# Designing a nanobody against a GIY-YIG nuclease family protein

Target, a GIY-YIG nuclease family protein from Mycobacteriales: MSHTIIKPTRDEDFYVVYSSVVDAPIRCGSRAELESTYEHAAADRFARADETGTSSKLGWFGWDEQSITVREGFRPDAYPANAWAAVVARTDLRKLCESVDSSGYWNPPEGIVTWEFFDEEDDRG

Starting binder, a nanobody: QVQLQESGGGLVQAGGSLRLSCAVSGIPVSFAIMYWYRQAPGKQRELVAIITRFGSTYYADSAKGRFTISRDNTKNTVYLQMDNLKPEDTAVYYCNANHALREYWGQGTQVTVSS

Modelled complex:
Amino acid sequence: MSHTIIKPTRDEDFYVVYSSVVDAPIRCGSRAELESTYEHAAADRFARADETGTSSKLGWFGWDEQSITVREGFRPDAYPANAWAAVVARTDLRKLCESVDSSGYWNPPEGIVTWEFFDEEDDRG
Amino acid sequence: QVQLQESGGGLVQAGGSLRLSCAVSGIPVSFAIMYWYRQAPGKQRELVAIITRFGSTYYADSAKGRFTISRDNTKNTVYLQMDNLKPEDTAVYYCNANHALREYWGQGTQVTVSS
Repeated sequence: MSHTIIKPTRDEDFYVVYSSVVDAPIRCGSRAELESTYEHAAADRFARADETGTSSKLGWFGWDEQSITVREGFRPDAYPANAWAAVVARTDLRKLCESVDSSGYWNPPEGIVTWEFFDEEDDRG
Repeated sequence: QVQLQESGGGLVQAGGSLRLSCAVSGIPVSFAIMYWYRQAPGKQRELVAIITRFGSTYYADSAKGRFTISRDNTKNTVYLQMDNLKPEDTAVYYCNANHALREYWGQGTQVTVSS
């Protein structure tokens, strides 16, 4: 399993731990908060995230990645029919994370989620 | 308060089976991403299996085909069925929950597989 520390915005002390297994944020906070609570919060990972936008040594989710796929974390009834994932602008990841409700689901402001649908071009009869 | 309590560990001969349980209190298990991890002496903790809130499952390569994660929402419990056990499966097994961008750990249960 791979966790990546994403820095949504260059000039904010805020980071998102993203799981590529569930395609979703699983933790977030300031560097200090994550250093005290997240076991893989090594200094070199934050240094890479500060420099390139990502802790990934392969560059995945770096500054060039403007949109982030989010599959897990919305209420089941929030998914439109045939949607397989949401896409959130990198700079809106903080708003997404801060929208989490007491049941653990995201409840983001309008306009930050774009839904991705299964390709229906080949399916329609 | 969210609490996780593992049980079902023990000593088993190679080729045998064990079923681990993780009883969850404080949240419905369906509100969390649930994980099994394990840690052998002198080794780093490693992922074994995941069950998502939607019920989809994911396994580490070492567990595929032998281990099955499952969830019983009525009992608020997550299971790890471990079949065809090998000595290298010897470890402390931990249940973990990710809920509302927070992480919770159980105390662990020892699994020992004798050759």

Residues are numbered sequentially along each chain, not by an antibody scheme. All structures and binding effects here come from computation, not measurement.

The site combines a target strand, P25 to C28, with loops around V21, E72 and S103. At the start, the binder's CDR1 touches target V22 and S103, CDR2 reaches V21 and the E72 loop, and CDR3 lies against the strand and S103.

## Round 1: F31R and H99R

Together, F31R and H99R in the binder are expected to lower affinity sharply. F31 in CDR1 and H99 in CDR3 both rest on target S103, and H99 hydrogen-bonds to its backbone. The double arginine variant yields no reliable model of the complex, so the cause is unclear.

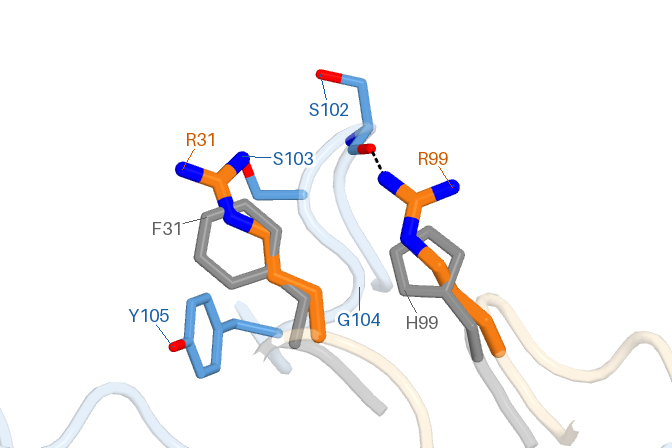
F31R and H99R near target S103 and Y105, with old side chains gray, new ones orange and target residues blue. Each close-up shows one of several predicted models, with close polar atoms joined by dashes; the text follows the consensus of the predictions, so the two can differ.

## Round 2: F31H and R102K

This variant is predicted to bind much tighter than the start. Where F31 only leaned on target S103, H31 hydrogen-bonds to its backbone and to target Y105, and packs against that tyrosine. A ring with polar nitrogens seems to suit this loop. CDR3 position 102 only grazes the strand with either residue. Both changes are kept, though their shares are not separated here.

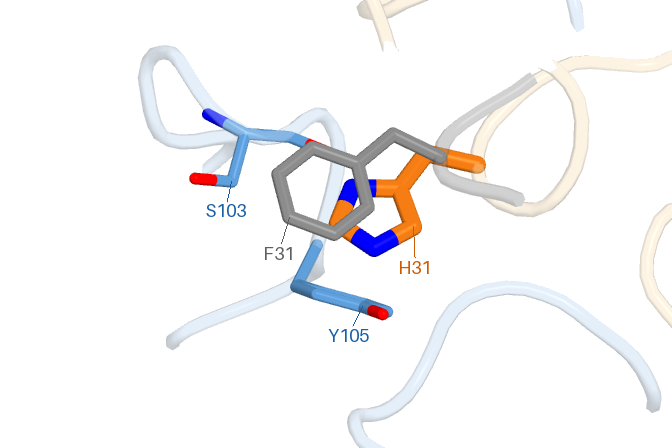
F31H beside target S103 and Y105.

## Round 3: F54L

F54L likely favors complex formation. In the current model, this CDR2 phenylalanine lies on target E72 and Y79. Leucine sits against P76 and Y79 instead, while binder I33 gains contact with E72. The smaller hydrophobic side chain may let the loops settle together, and it is carried forward.

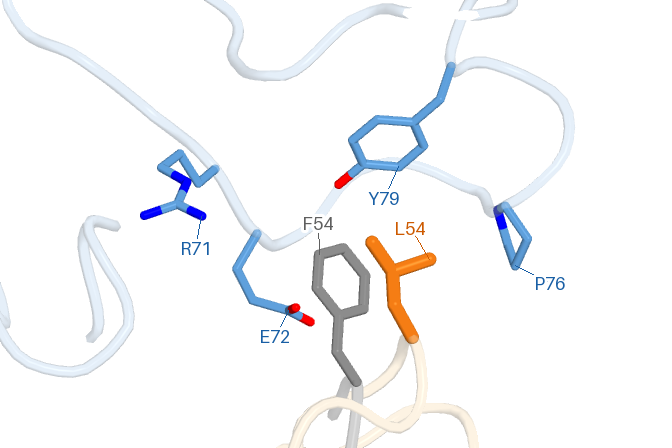
F54L among target E72, P76 and Y79.

## Round 4: L54F and N98L

The modelled variant engages the target far less strongly than the best design so far. L54F undoes the previous gain, and binder I33 and T52 lose their packing on target E72. In CDR3, L98 still touches target I26 but cannot replace asparagine's hydrogen bond to its backbone. Both changes may contribute.

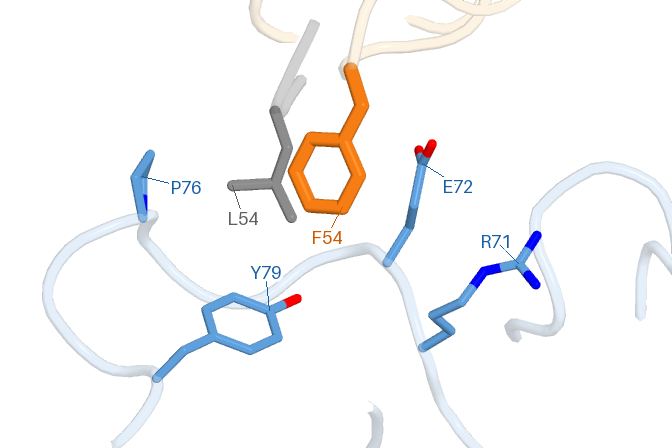
L54F near target E72, P76 and Y79.

## Round 5: S56R

Should S56R be adopted, the target is predicted to be held about equally tightly. S56 in CDR2 has no lasting contact. Arginine hydrogen-bonds to the backbone of target R71, but the neighboring positive charges may cancel that benefit. Serine stays.

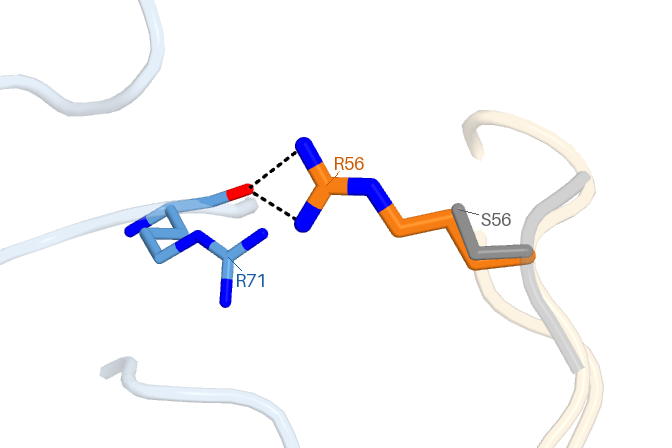
S56R next to target R71.

## Round 6: H31F and N98L

Following H31F and N98L, computed binding is far worse than for the best design so far. Both swap polar side chains for hydrophobic ones, removing hydrogen bonds to the backbones of target S103 and I26. Both residues still touch the target, which suggests that packing alone is not enough.

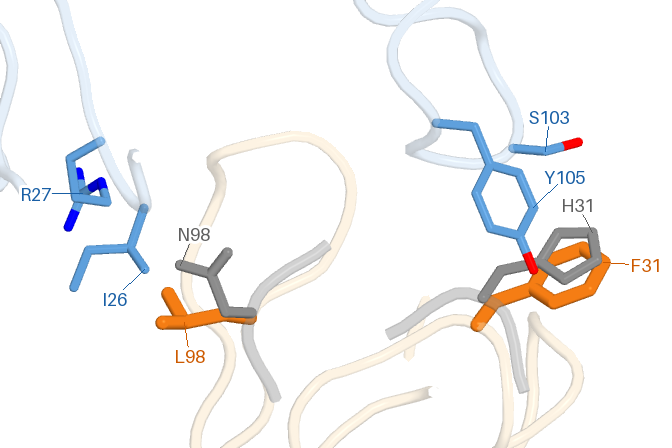
H31F and N98L with target I26, S103 and Y105.

## Round 7: I33S

I33S is expected to lower affinity greatly. This CDR1 isoleucine packs on target V22 and E72. Serine hydrogen-bonds to E72 but gives up the packing, and binder T52 and R53 lose polar links to that glutamate. Isoleucine's bulk probably supports the arrangement.

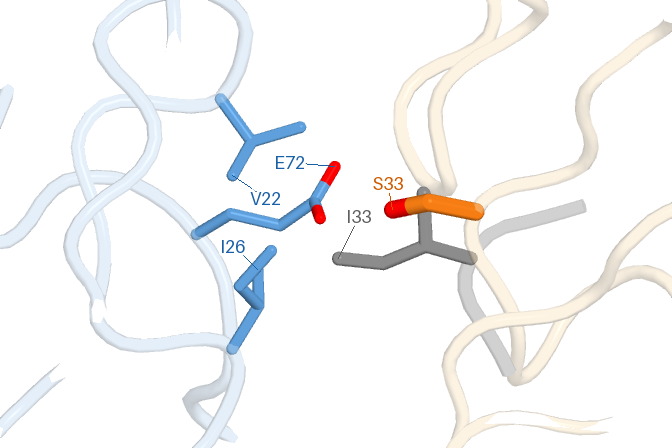
I33S near target V22 and E72.

## Round 8: L54R

The L54R variant and the best design so far are predicted to bind about the same. Arginine loses leucine's contact with target P76 but still lies on Y79, perhaps using its long aliphatic stem. Leucine is retained.

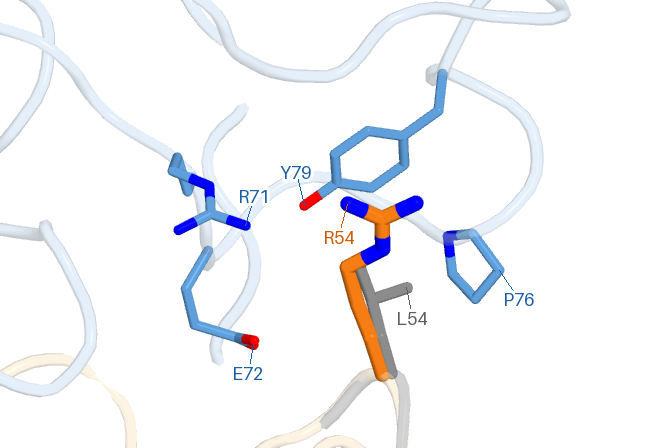
L54R beside target P76 and Y79.

## Round 9: H31F

H31F likely disfavors complex formation, and strongly. Phenylalanine still packs on target S103 and Y105, but the hydrogen bond to the S103 backbone disappears, as does binder T52's bond to target E72. This single change isolates histidine's value and suggests that it drove much of the gain in round 2.

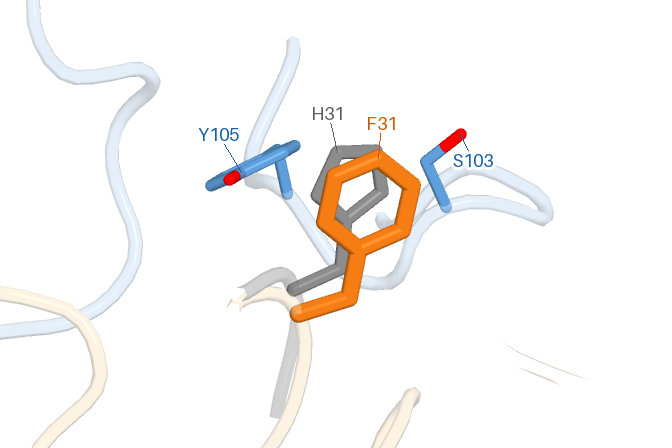
H31F against target S103 and Y105.

## Round 10: H99N and A100Y

This CDR3 variant engages the target much less strongly in the prediction. Binder A100 hardly reaches the target, whereas tyrosine packs on its P25, I26, C97, V100 and W106. However, N99 only brushes the loop that H99 held, and neither it nor binder H31 bonds to the target S103 backbone. The added packing apparently cannot compensate, though neither change is tested alone.

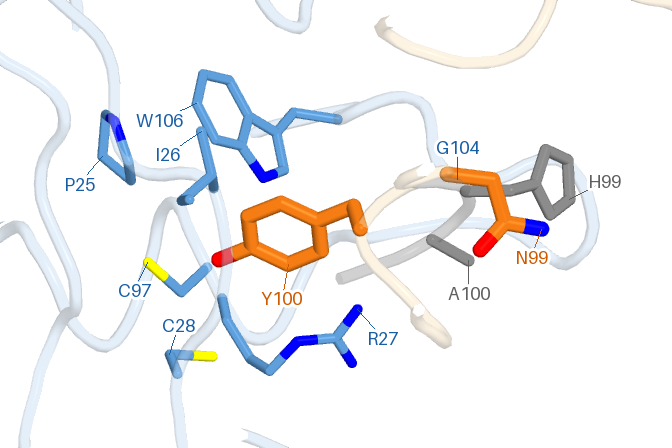
H99N and A100Y with target P25, I26, C97, G104 and W106.

## Round 11: I33F

With I33F, the target is expected to be held far more weakly. The ring keeps contact with target V22 and E72 and adds I26. CDR2 gains some hydrogen bonds, but binder R53 loses its hold on E72. Taken with I33S, this suggests a space that fits a medium-sized hydrophobic residue.

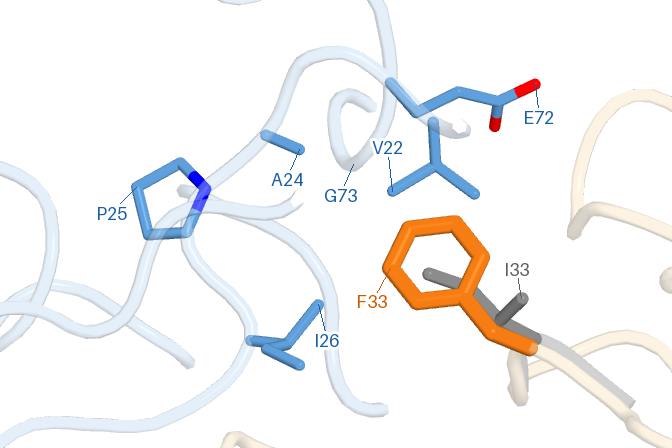
I33F among target V22, I26 and E72.

## Round 12: R53T

Following R53T, the target is predicted to be bound about as well as before. This CDR2 arginine forms a salt bridge with target E72 and reaches G73, G104 and Y105. Threonine gives those up, but keeps the backbone hydrogen bond to E72 and adds another. The long, charged side chain seems dispensable, although it stays for now.

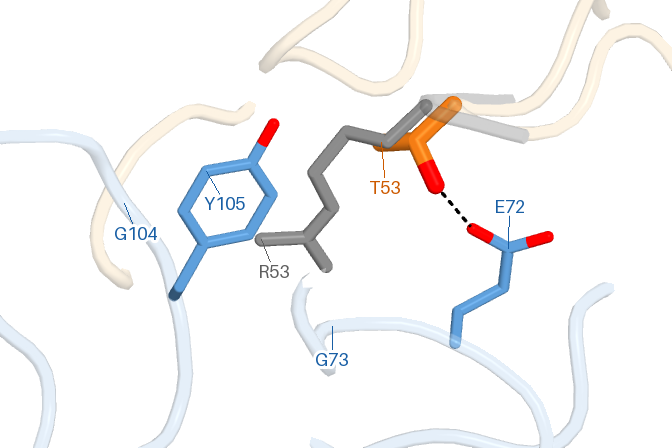
R53T near target E72, G104 and Y105.

## Round 13: Y35N and Y58T

Y35N with Y58T is expected to reduce affinity substantially. In CDR2, T58 still touches target V21, as tyrosine did. In CDR1, N35 loses tyrosine's faint contact with target I26. The larger differences are indirect: binder N98 and T52 lose their hydrogen bonds to target I26 and E72.

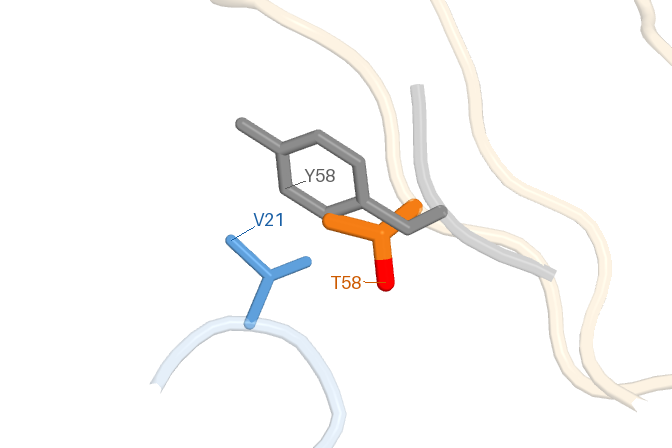
Y58T beside target V21.

## Round 14: Y35D

The Y35D variant is predicted to bind far more weakly than the best design so far. Aspartate makes no persistent contact, binder N98 lets go of target I26, and binder T52 again loses its bond to target E72. Y35 may matter by bracing the residues that bind.

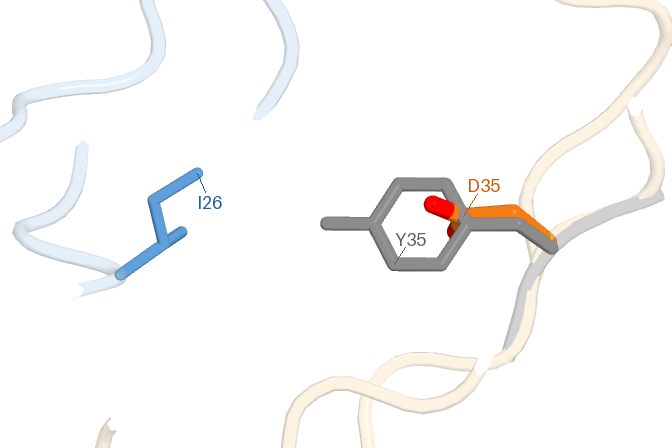
Y35D near target I26.

## Round 15: Y35R

Y35R likely carries a large penalty for complex formation. Arginine skims target H3 and I26, and binder N98 keeps its bond, but the link from binder T52 to target E72 is lost once more. The sparse direct contacts do not explain the penalty, and a structural role for tyrosine remains an inference.

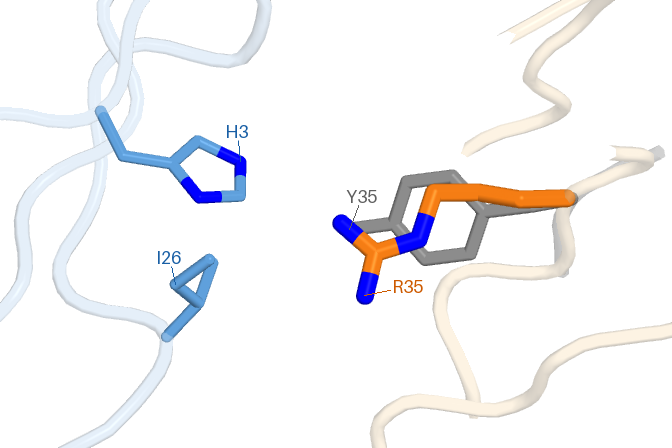
Y35R near target H3 and I26.

## Round 16: R53Q and S56R

The modelled variant engages the target more strongly than the best design so far. Q53 keeps the backbone bond to target E72 and hydrogen-bonds to the G73 backbone. R56 takes over the E72 salt bridge, packs on target R71 and E72, and bonds to the V22 backbone. S56R alone made little difference, so removing R53 may free E72 for the new arginine, though R53Q is not tested alone. Both changes are kept.

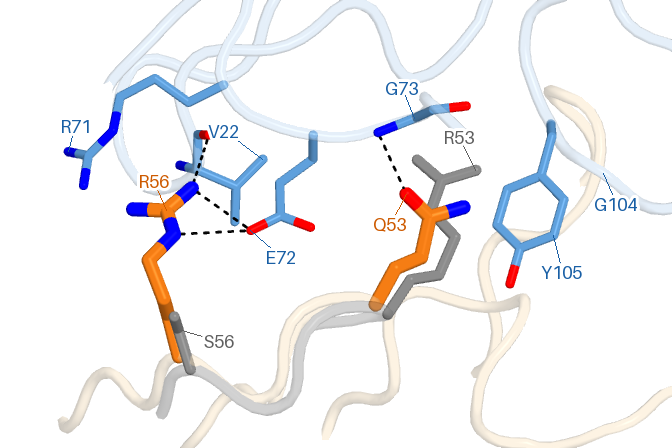
R53Q and S56R with target V22, R71, E72 and G73.

## Round 17: T52V and R56K

Should these CDR2 changes be adopted, the target is expected to be held more weakly. Valine retains threonine's packing on target V22 and E72 but lacks the hydroxyl that bonds to E72. Lysine loses arginine's salt bridge and hydrogen bond, yet stays near the positive target R71. Binder Q53 and L54 also lose their backbone bonds to E72. Either change could be responsible.

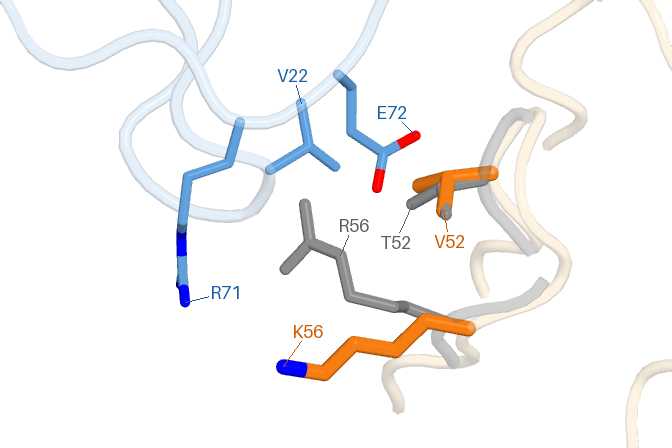
T52V and R56K near target V22, R71 and E72.

## Round 18: H31R and N98L

Following H31R and N98L, predicted binding is worse than for the best design so far. R31 packs on target Y105 without histidine's hydrogen bonds to it and S103, while L98 again lacks the bond to the target I26 backbone. The lost polar contacts plausibly account for the decline.

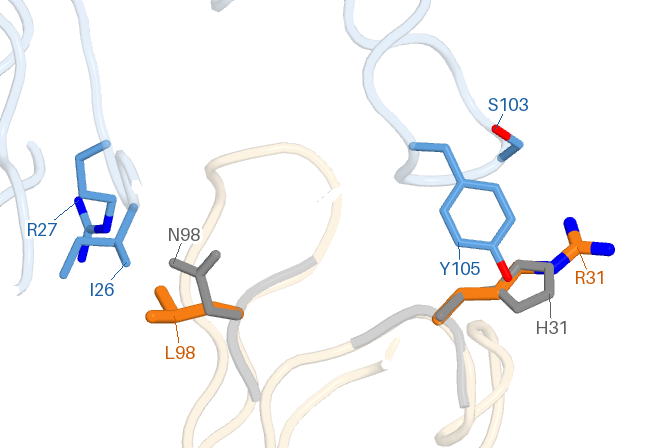
H31R and N98L with target I26, S103 and Y105.

## Round 19: H99R and L101A

H99R with L101A is expected to lower affinity severely. Binder H99 holds target S103 and G104, while binder L101 nestles among target P25, I26, R27, C97, V100 and W106. Alanine is probably too small for that patch, but no dependable complex emerges, so the two effects cannot be separated.

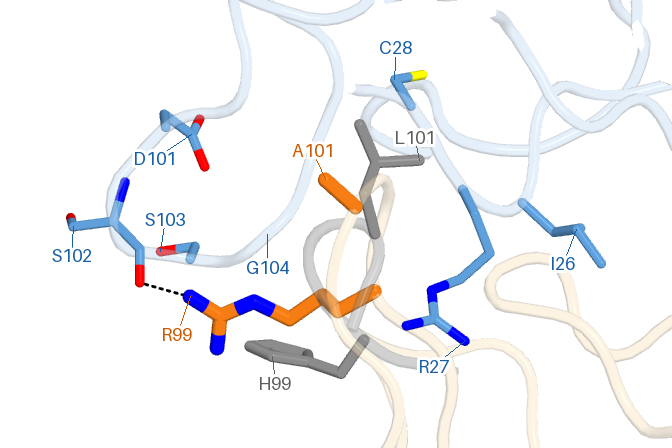
H99R and L101A near target I26, R27, S103 and G104.

## The resulting design

The best design overall comes from round 16 and carries F31H, R53Q, F54L, S56R and R102K. It is predicted to bind far better than the start, with a confidently modelled interface.

Final binder: QVQLQESGGGLVQAGGSLRLSCAVSGIPVSHAIMYWYRQAPGKQRELVAIITQLGRTYYADSAKGRFTISRDNTKNTVYLQMDNLKPEDTAVYYCNANHALKEYWGQGTQVTVSS

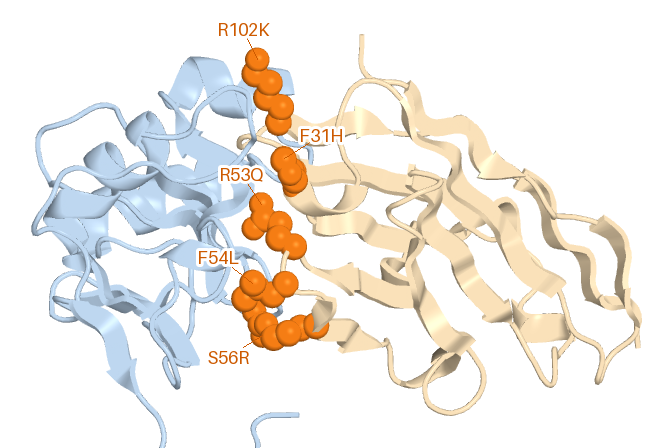
The whole final complex, with the target pale blue, the binder pale orange and side chains that differ from the start as orange spheres.

## What this target wants

The predictions favor polar side chains that reach the target's backbone: binder H31 and H99 at target S103, and binder N98 at target I26. The evidence is cleanest for H31, since positions 98 and 99 were only changed alongside others.

Around target E72, they favor a CDR2 network of T52's hydroxyl, the backbone at 53 and 54, and R56 paired with a neutral Q53. Position 54 does better with leucine or arginine than with phenylalanine.

For packing, they favor the medium-sized I33 against target V22 and keep L101 on the hydrophobic patch beside the strand, with Y35 as a likely support. Binder I50 and Y58 cover target V21, while binder E103 and R45 form salt bridges with target R27 and E39, though none of these is tested in isolation.

The predictions argue against replacing Y35, making position 33 much smaller or larger, and trading the hydrogen bonds to the target's backbone for hydrophobic bulk.